Designing a minibinder against a Mycolicibacterium type VII secretion target

The target is a Mycolicibacterium protein described as a type VII secretion target, and the sequence used here may be one domain of it. Its binding site is mostly helical, with a short hydrophobic loop and a mixture of nonpolar and charged side chains along the helices.

Target sequence: MTEGDSVRIDPTVLREMANNDDAVIEKLMSARDKSSDIAAALTSYGPIMHQTKAAVNEILASRDHGYAARIAAHDTAAQELRNHANGVAEVEEVNVQELRLT

Starting binder, 85 residues: NLLEKDVKEDIKEFKQILKAAKIFKKEYKEGGDKKDKKEIKKILKVILELFLEVVKELKDPEKYVKGAKKIAEKLQKEFEKELLN

This is the structural model for those sequences.
């Protein structure tokens, strides 16, 4: 992580990037909830427009799978960014302690 | 990078919604006056809700790559033309 002039990376920027990933996750969860509501409504309609219903059901299935994968990817990215920020902060803390001992 | 993947998925979904709108029009035309118009209107509203949700996501400039927004606007106009006829 460090390279010569260690701690040039700003952990605050990394944490802000992770917060942005969390914000995207919240929006994706909201969209996923709406997809669930639509699916429930569609199943309550009568036995008409079968090809249209099949096309809509295909969309809803694709959305659910896609939203789950996107949420997981953003969650992983946020965790990695926070782990990186914590590592930088830890290295800086060790450097300060070593200066104190000398 | 992740946001580009998000935009690509939204564009894919938009194209699926447009396809569903075309299938709706064809199936409605084939069914004629014998279909339950109240239930057909409910199904159309589902397609419109999916469309509006995807448009909202594609037009959010804080989340997405600029090039995709212009493509989405073109597709949005195509969808509106399809349903207004």
């Amino acid at each position: 992580m460090t390279e010569g002039d260690s701690v040039r990376i700003d952990p605050t920027v990394l944490r802000e990037m992770a917060n942005n990933d969390d914000a995207v996750i919240e929006k994706l969860m909201s969209a996923r909830d709406k997809s669930s509501d639509i699916a429930a409504a569609l199943t309550s309609y009568g036995p008409i427009m079968h090809q249209t219903k099949a096309a809509v059901n295909e969309i809803l299935a694709s959305r659910d799978h896609g939203y789950a994968a996107r949420i997981a990817a953003h969650d992983t990215a946020a965790q990695e960014l926070r782990n990186h920020a914590n590592g930088v902060a830890e290295v800086e803390e060790v450097n300060v302690q070593e200066l104190r001992l000398t | 990078n992740l946001l580009e993947k998000d935009v690509k998925e939204d564009i894919k979904e938009f194209k699926q919604i447009l396809k569903a709108a075309k299938i709706f029009k064809k199936e409605y035309k084939e069914g004629g006056d014998k279909k339950d118009k109240k239930e057909i209107k409910k199904i159309l509203k589902v397609i419109l809700e999916l469309f509006l949700e995807v448009v909202k996501e594609l037009k959010d400039p804080e989340k997405y790559v600029k090039g995709a927004k212009k493509i989405a606007e073109k597709l949005q106009k195509e969808f509106e033309k399809e349903l207004l006829n």

Helix 1 of the binder runs from the target's H74 and R70, past R63 and I59, to the region around loop residues I48 and M49. Helix 2 returns along the target's Y45 and I38 toward K27. Each step makes one or more substitutions in the working design, the best binder up to that point. All structures and outcomes are computer predictions, with binding judged by a model's score for the interface and never measured.

1. What does E27L do in helix 1? The binder's E27 lies against the target's M49 and Q51, and hydrogen bonds to T52 and to the backbone of H50, Q51 and T52. With leucine, the modelled interaction gets far weaker, so E27 stays. L27 touches only the target's T52, and the hydrogen bonds are gone. The carboxylate probably anchors this end of the binder to exposed backbone, which a hydrocarbon side chain cannot do.

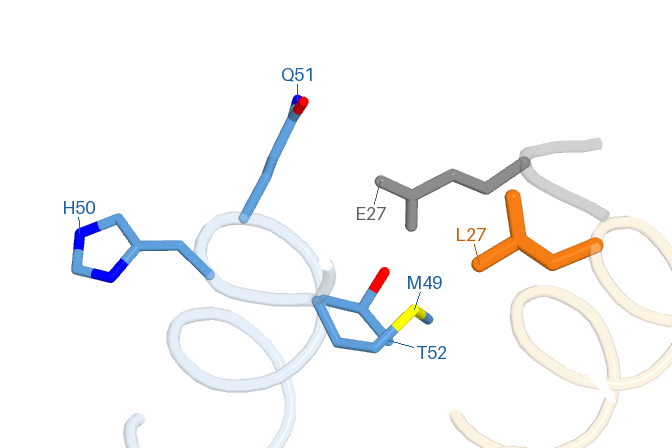
E27L beside target M49, H50, Q51 and T52, with the old side chain gray, the new one orange and the target's residues blue. Each close-up shows one of several predicted models, with close polar atoms joined by dashes; a bond that most other predictions lack is treated as absent in the text.

2. How does I23P fare, a turn earlier in that helix? The isoleucine rests on the target's Q51. The variant scores below the working design and is dropped. P23 meets the target's T52 instead, while the binder's E27 loses its hydrogen bonds to the backbone of target H50 and Q51. Proline within a helix tends to distort it, and here it may displace the neighboring anchor.

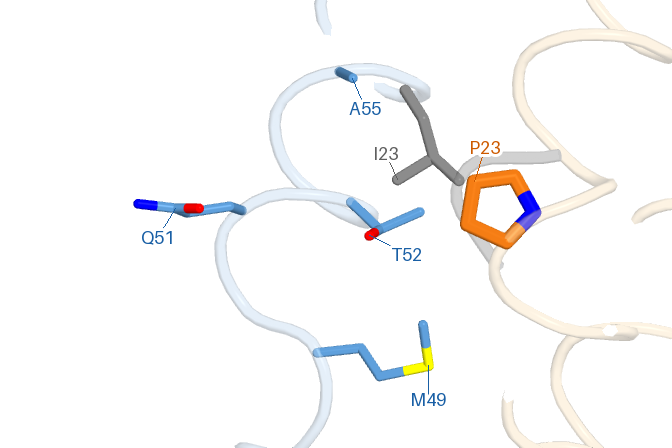
I23P with target M49, Q51, T52 and A55.

3. What comes of I47L in helix 2? I47 only grazes the target's T52 and V56. The substitution is predicted to be harmless, but brings no gain and is not kept. Leucine makes the same faint contacts, suggesting that the branching of this side chain matters little.

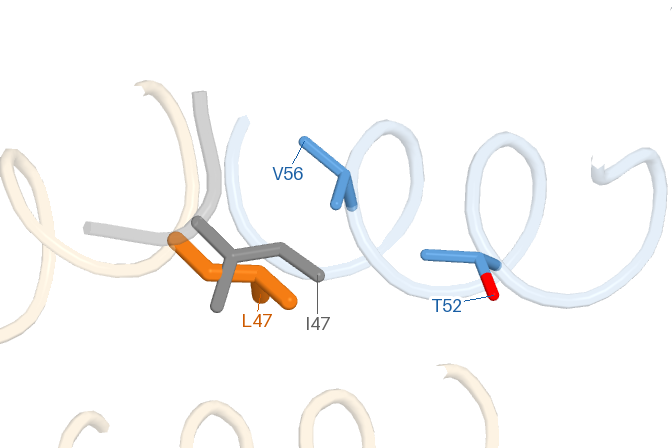
I47L near target T52 and V56.

4. What happens with K42M? The binder's K42, in helix 2, lies along the target's Y45. The methionine variant is a poorer predicted binder and is set aside. M42 still touches Y45, but the binder's I43 loses the target's I48, and the binder's E39 picks up target G46 and a salt bridge to K53. Lysine's charge may help organize these neighbors in a way that nonpolar contact alone does not.

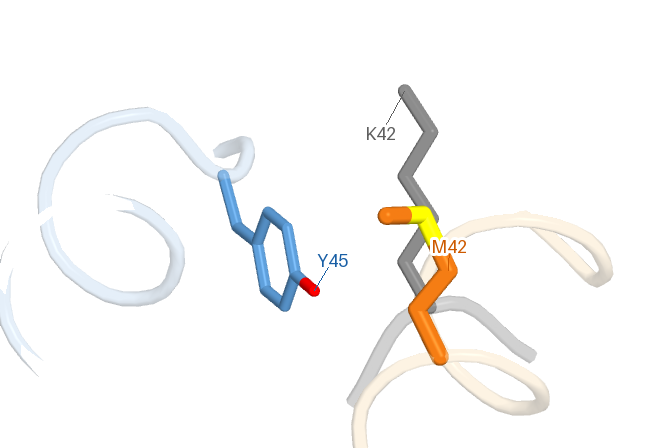
K42M next to target Y45.

5. How does L2P affect the start of helix 1? The leucine sits against the target's A73 and H74. The proline variant is superior by the score and becomes the working design. P2 touches the same residues, so the contacts do not explain the gain. In general, proline fits more easily at the start of a helix than in its middle.

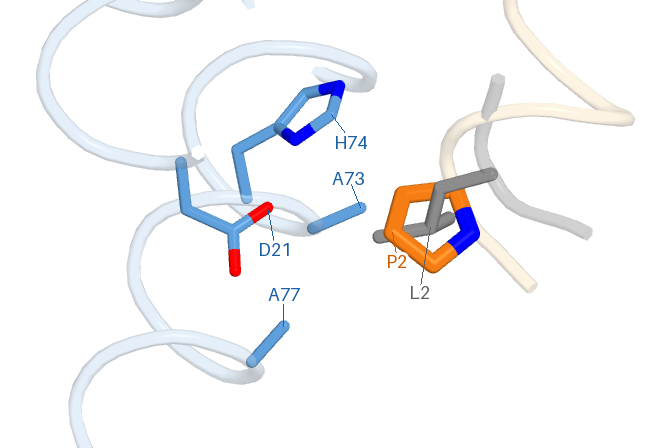
L2P with target D21, A73, H74 and A77.

6. What does K19I change? This helix 1 lysine has only a glancing contact with the target's E58. The variant scores level with the working design, which keeps K19. I19 finds no lasting partner, and the salt bridge from binder D10 to target R70 disappears. Position 19 seems peripheral to the interface.

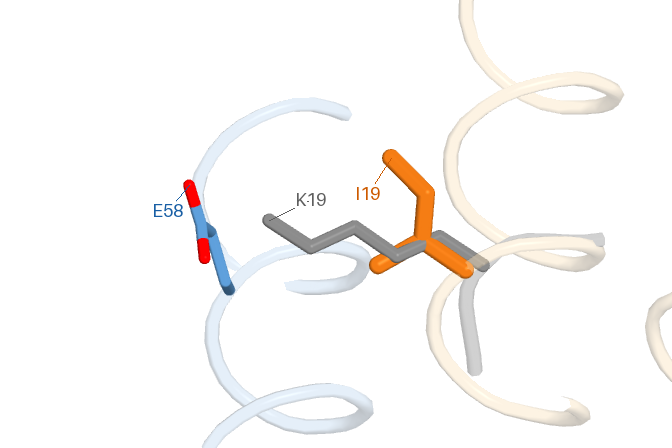
K19I near target E58.

7. What about L3I? In the working design, L3 leans on the target's H74. The modelled interaction is about as strong as before, and the substitution is not adopted. I3 only brushes H74, while the target's R70 gains a contact with binder K5 and loses its salt bridge to binder D10. These shifts may be minor or may offset each other.

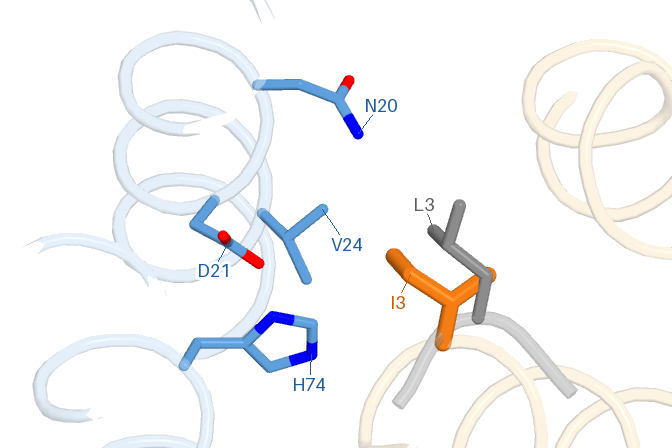
L3I among target N20, D21, V24 and H74.

8. How do I17V/E62Q act together? The binder's I17 touches the target's I59, and its E62 forms a salt bridge with the target's K27. The pair is predicted to be harmless, and the working design stays as it is. V17 still reaches I59, Q62 makes a backbone hydrogen bond to target N20, and binder D33 meets target I48. The old salt bridge looks replaceable, although neither substitution is tested alone.

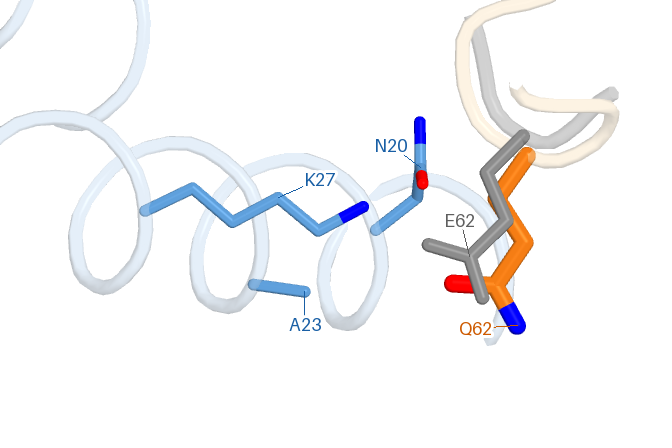
E62Q with target N20, A23 and K27.

9. What follows from K42Q? The lysine, as before, rests against the target's Y45. Glutamine is predicted to be harmful, and K42 remains. Q42 keeps the Y45 contact, but binder E39 again engages target G46 and K53, while binder I40 and I43 lose target M49 and I48, respectively. Since polar and nonpolar neutral replacements cause similar shifts, the positive charge is probably what both lack.

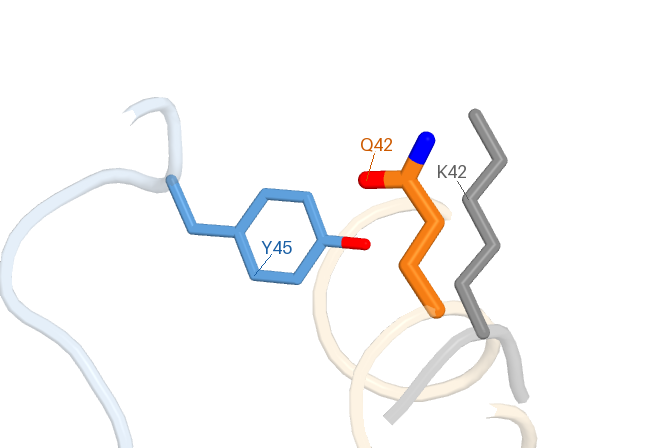
K42Q beside target Y45.

10. What is the effect of D6A in helix 1? The aspartate touches the target's R70 and H74, with a salt bridge to the first and a hydrogen bond to the second. The score hardly moves, and the working design retains D6. A6 has no stable contact, binder P2 leaves target A73 and H74, and binder E9 leaves R70. The contacts do not explain why these losses cost so little.

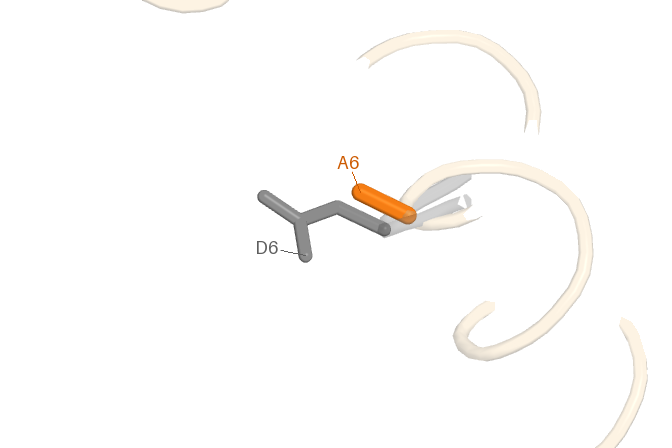
D6A, with the old binder overlaid on the new pose and no target residue near enough to draw.

11. Where does E13Q/I43N lead? The binder's E13 touches target I59 and forms a salt bridge with R63, while its I43 nestles against target Y45, I48 and M49. The variant is an equally good predicted binder and is not carried forward. Q13 hydrogen bonds to R63, which also loses its salt bridge to binder E53. N43 meets target M49 and K53, and binder V46 gains target Y45 and V56. The new contacts may compensate for the lost ones.

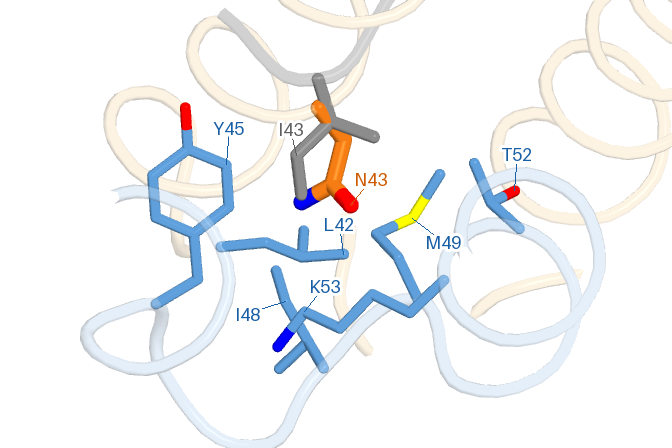
I43N among target L42, Y45, I48, M49, T52 and K53.

12. What does L3Y/F24W do at opposite ends of helix 1? L3 touches the target's H74, and F24 sits on its M49 and T52. The modelled interaction gets stronger, and both substitutions enter the working design. Y3 keeps the H74 contact and hydrogen bonds to target N20 and D21. W24 keeps the phenylalanine's partners and adds a backbone hydrogen bond with T52. Adding polar bonds while preserving packing is a plausible reason, but the credit cannot be divided between the substitutions.

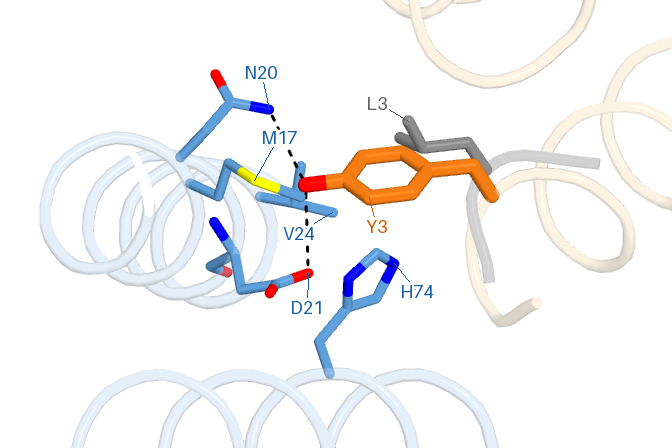
L3Y with target M17, N20, D21, V24 and H74.

13. How does the design respond to A20F/Y64N? The binder's A20 lightly touches target T52, A55, V56 and I59, and its Y64 rests on target N20. The variant scores far below the working design and is discarded. F20 presses on the residues that alanine only skimmed, binder E13 and I17 lose target I59, and N64 has no consistent contact. The bulky ring may wedge helix 1 away from the target, the loss of the tyrosine may be costly, or both.

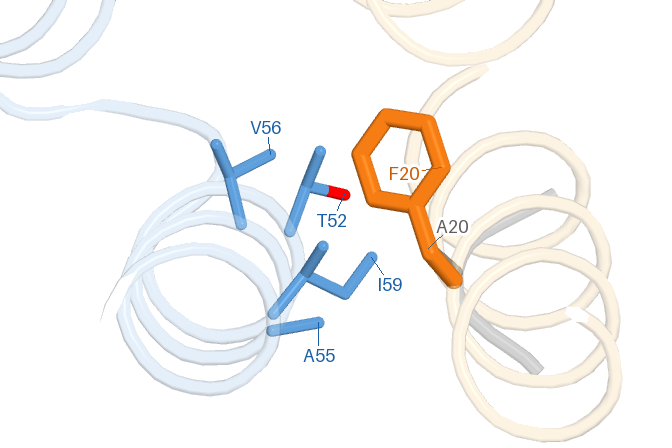
A20F facing target T52, A55, V56 and I59.

14. What happens when P2L restores the original leucine? P2 lies against the target's A73 and H74. The reversal is predicted to be harmless, though with no gain the proline stays. L2 has the same partners, amid shifts elsewhere that include the return of the salt bridge from binder D10 to target R70. Proline's earlier advantage may depend on its surroundings, which now include the binder's Y3.

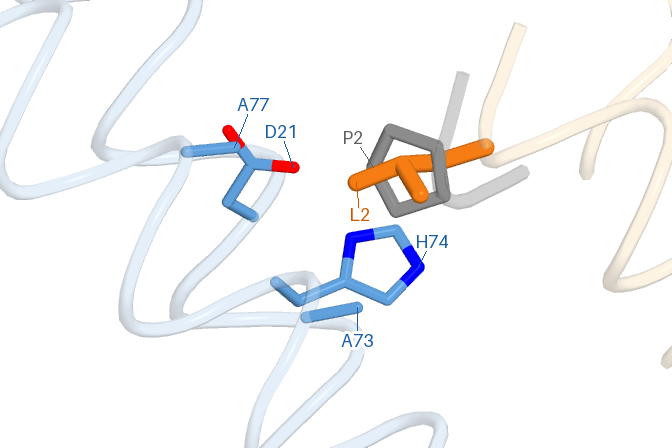
P2L with target D21, A73, H74 and A77.

15. What results from the charge reversal E57R? This helix 2 glutamate has no persistent contact with the target. The arginine variant is a better predicted binder and becomes the working design. R57 reaches the target's L28 and Y67 and hydrogen bonds to Y67, as binder E13 now does too. Its long side chain offers both nonpolar surface and hydrogen bond donors, which apparently outweigh the like charge of the target's nearby R70.

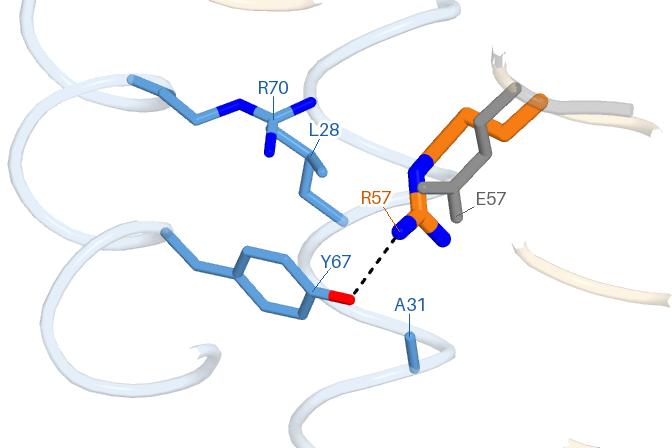
E57R among target L28, A31, Y67 and R70.

16. What does D60E do farther along helix 2? The aspartate forms a salt bridge with the target's K27. The variant scores about the same as the working design, so D60 stays. E60 preserves the bridge and also lies against K27, which suggests that either length of acidic side chain serves.

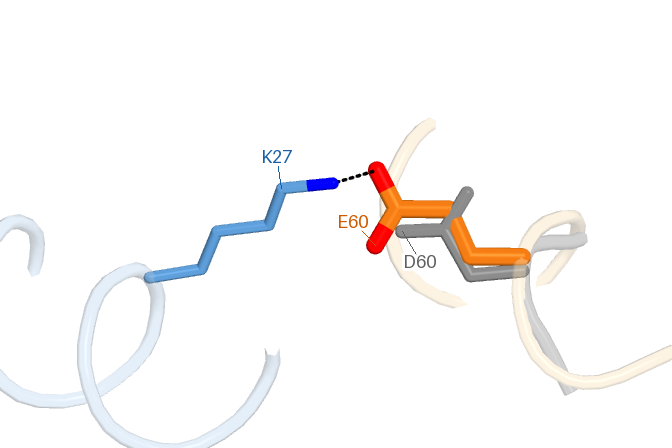
D60E beside target K27.

The best design overall carries L2P/L3Y/F24W/E57R and is a far better predicted binder than the starting one, with a confidently modelled interface.

Final sequence: NPYEKDVKEDIKEFKQILKAAKIWKKEYKEGGDKKDKKEIKKILKVILELFLEVVKRLKDPEKYVKGAKKIAEKLQKEFEKELLN

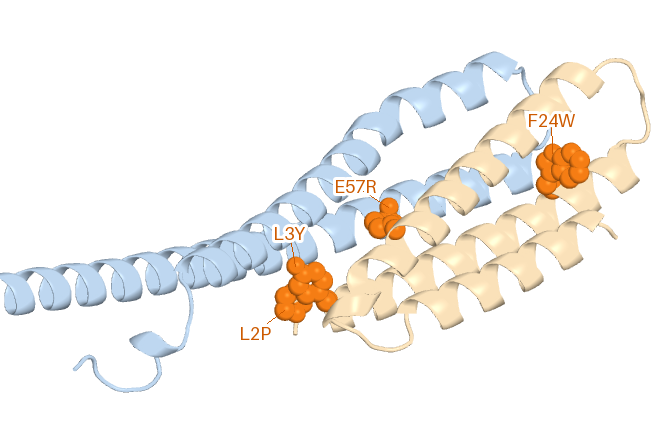
The whole final complex, with the target pale blue, the binder pale orange and the side chains that differ from the start as orange spheres.

What, then, does this target want from a binder? Near the target's loop, the predictions favor a glutamate at binder position 27 to hydrogen bond with the backbone of H50 through T52, and a lysine at binder position 42 against Y45. Along the helices, they favor an arginine at binder position 57 that reaches target L28 and Y67. They also favor binder Y3 and W24, tested only together, with the tyrosine by target D21 and H74 and the tryptophan on target M49 and T52. Proline at binder position 2 helps in one setting and is matched by leucine in another.

Conservative substitutions at binder positions 17, 47 and 60 appear tolerated, and the salt bridges from positions 6, 13 and 62 are each lost without a clear predicted cost in the variants tried. The predictions argue against replacing the binder's E27 with a nonpolar residue such as leucine, neutralizing its K42, placing proline inside helix 1 at position 23, or combining a bulky ring at position 20 with the loss of its Y64.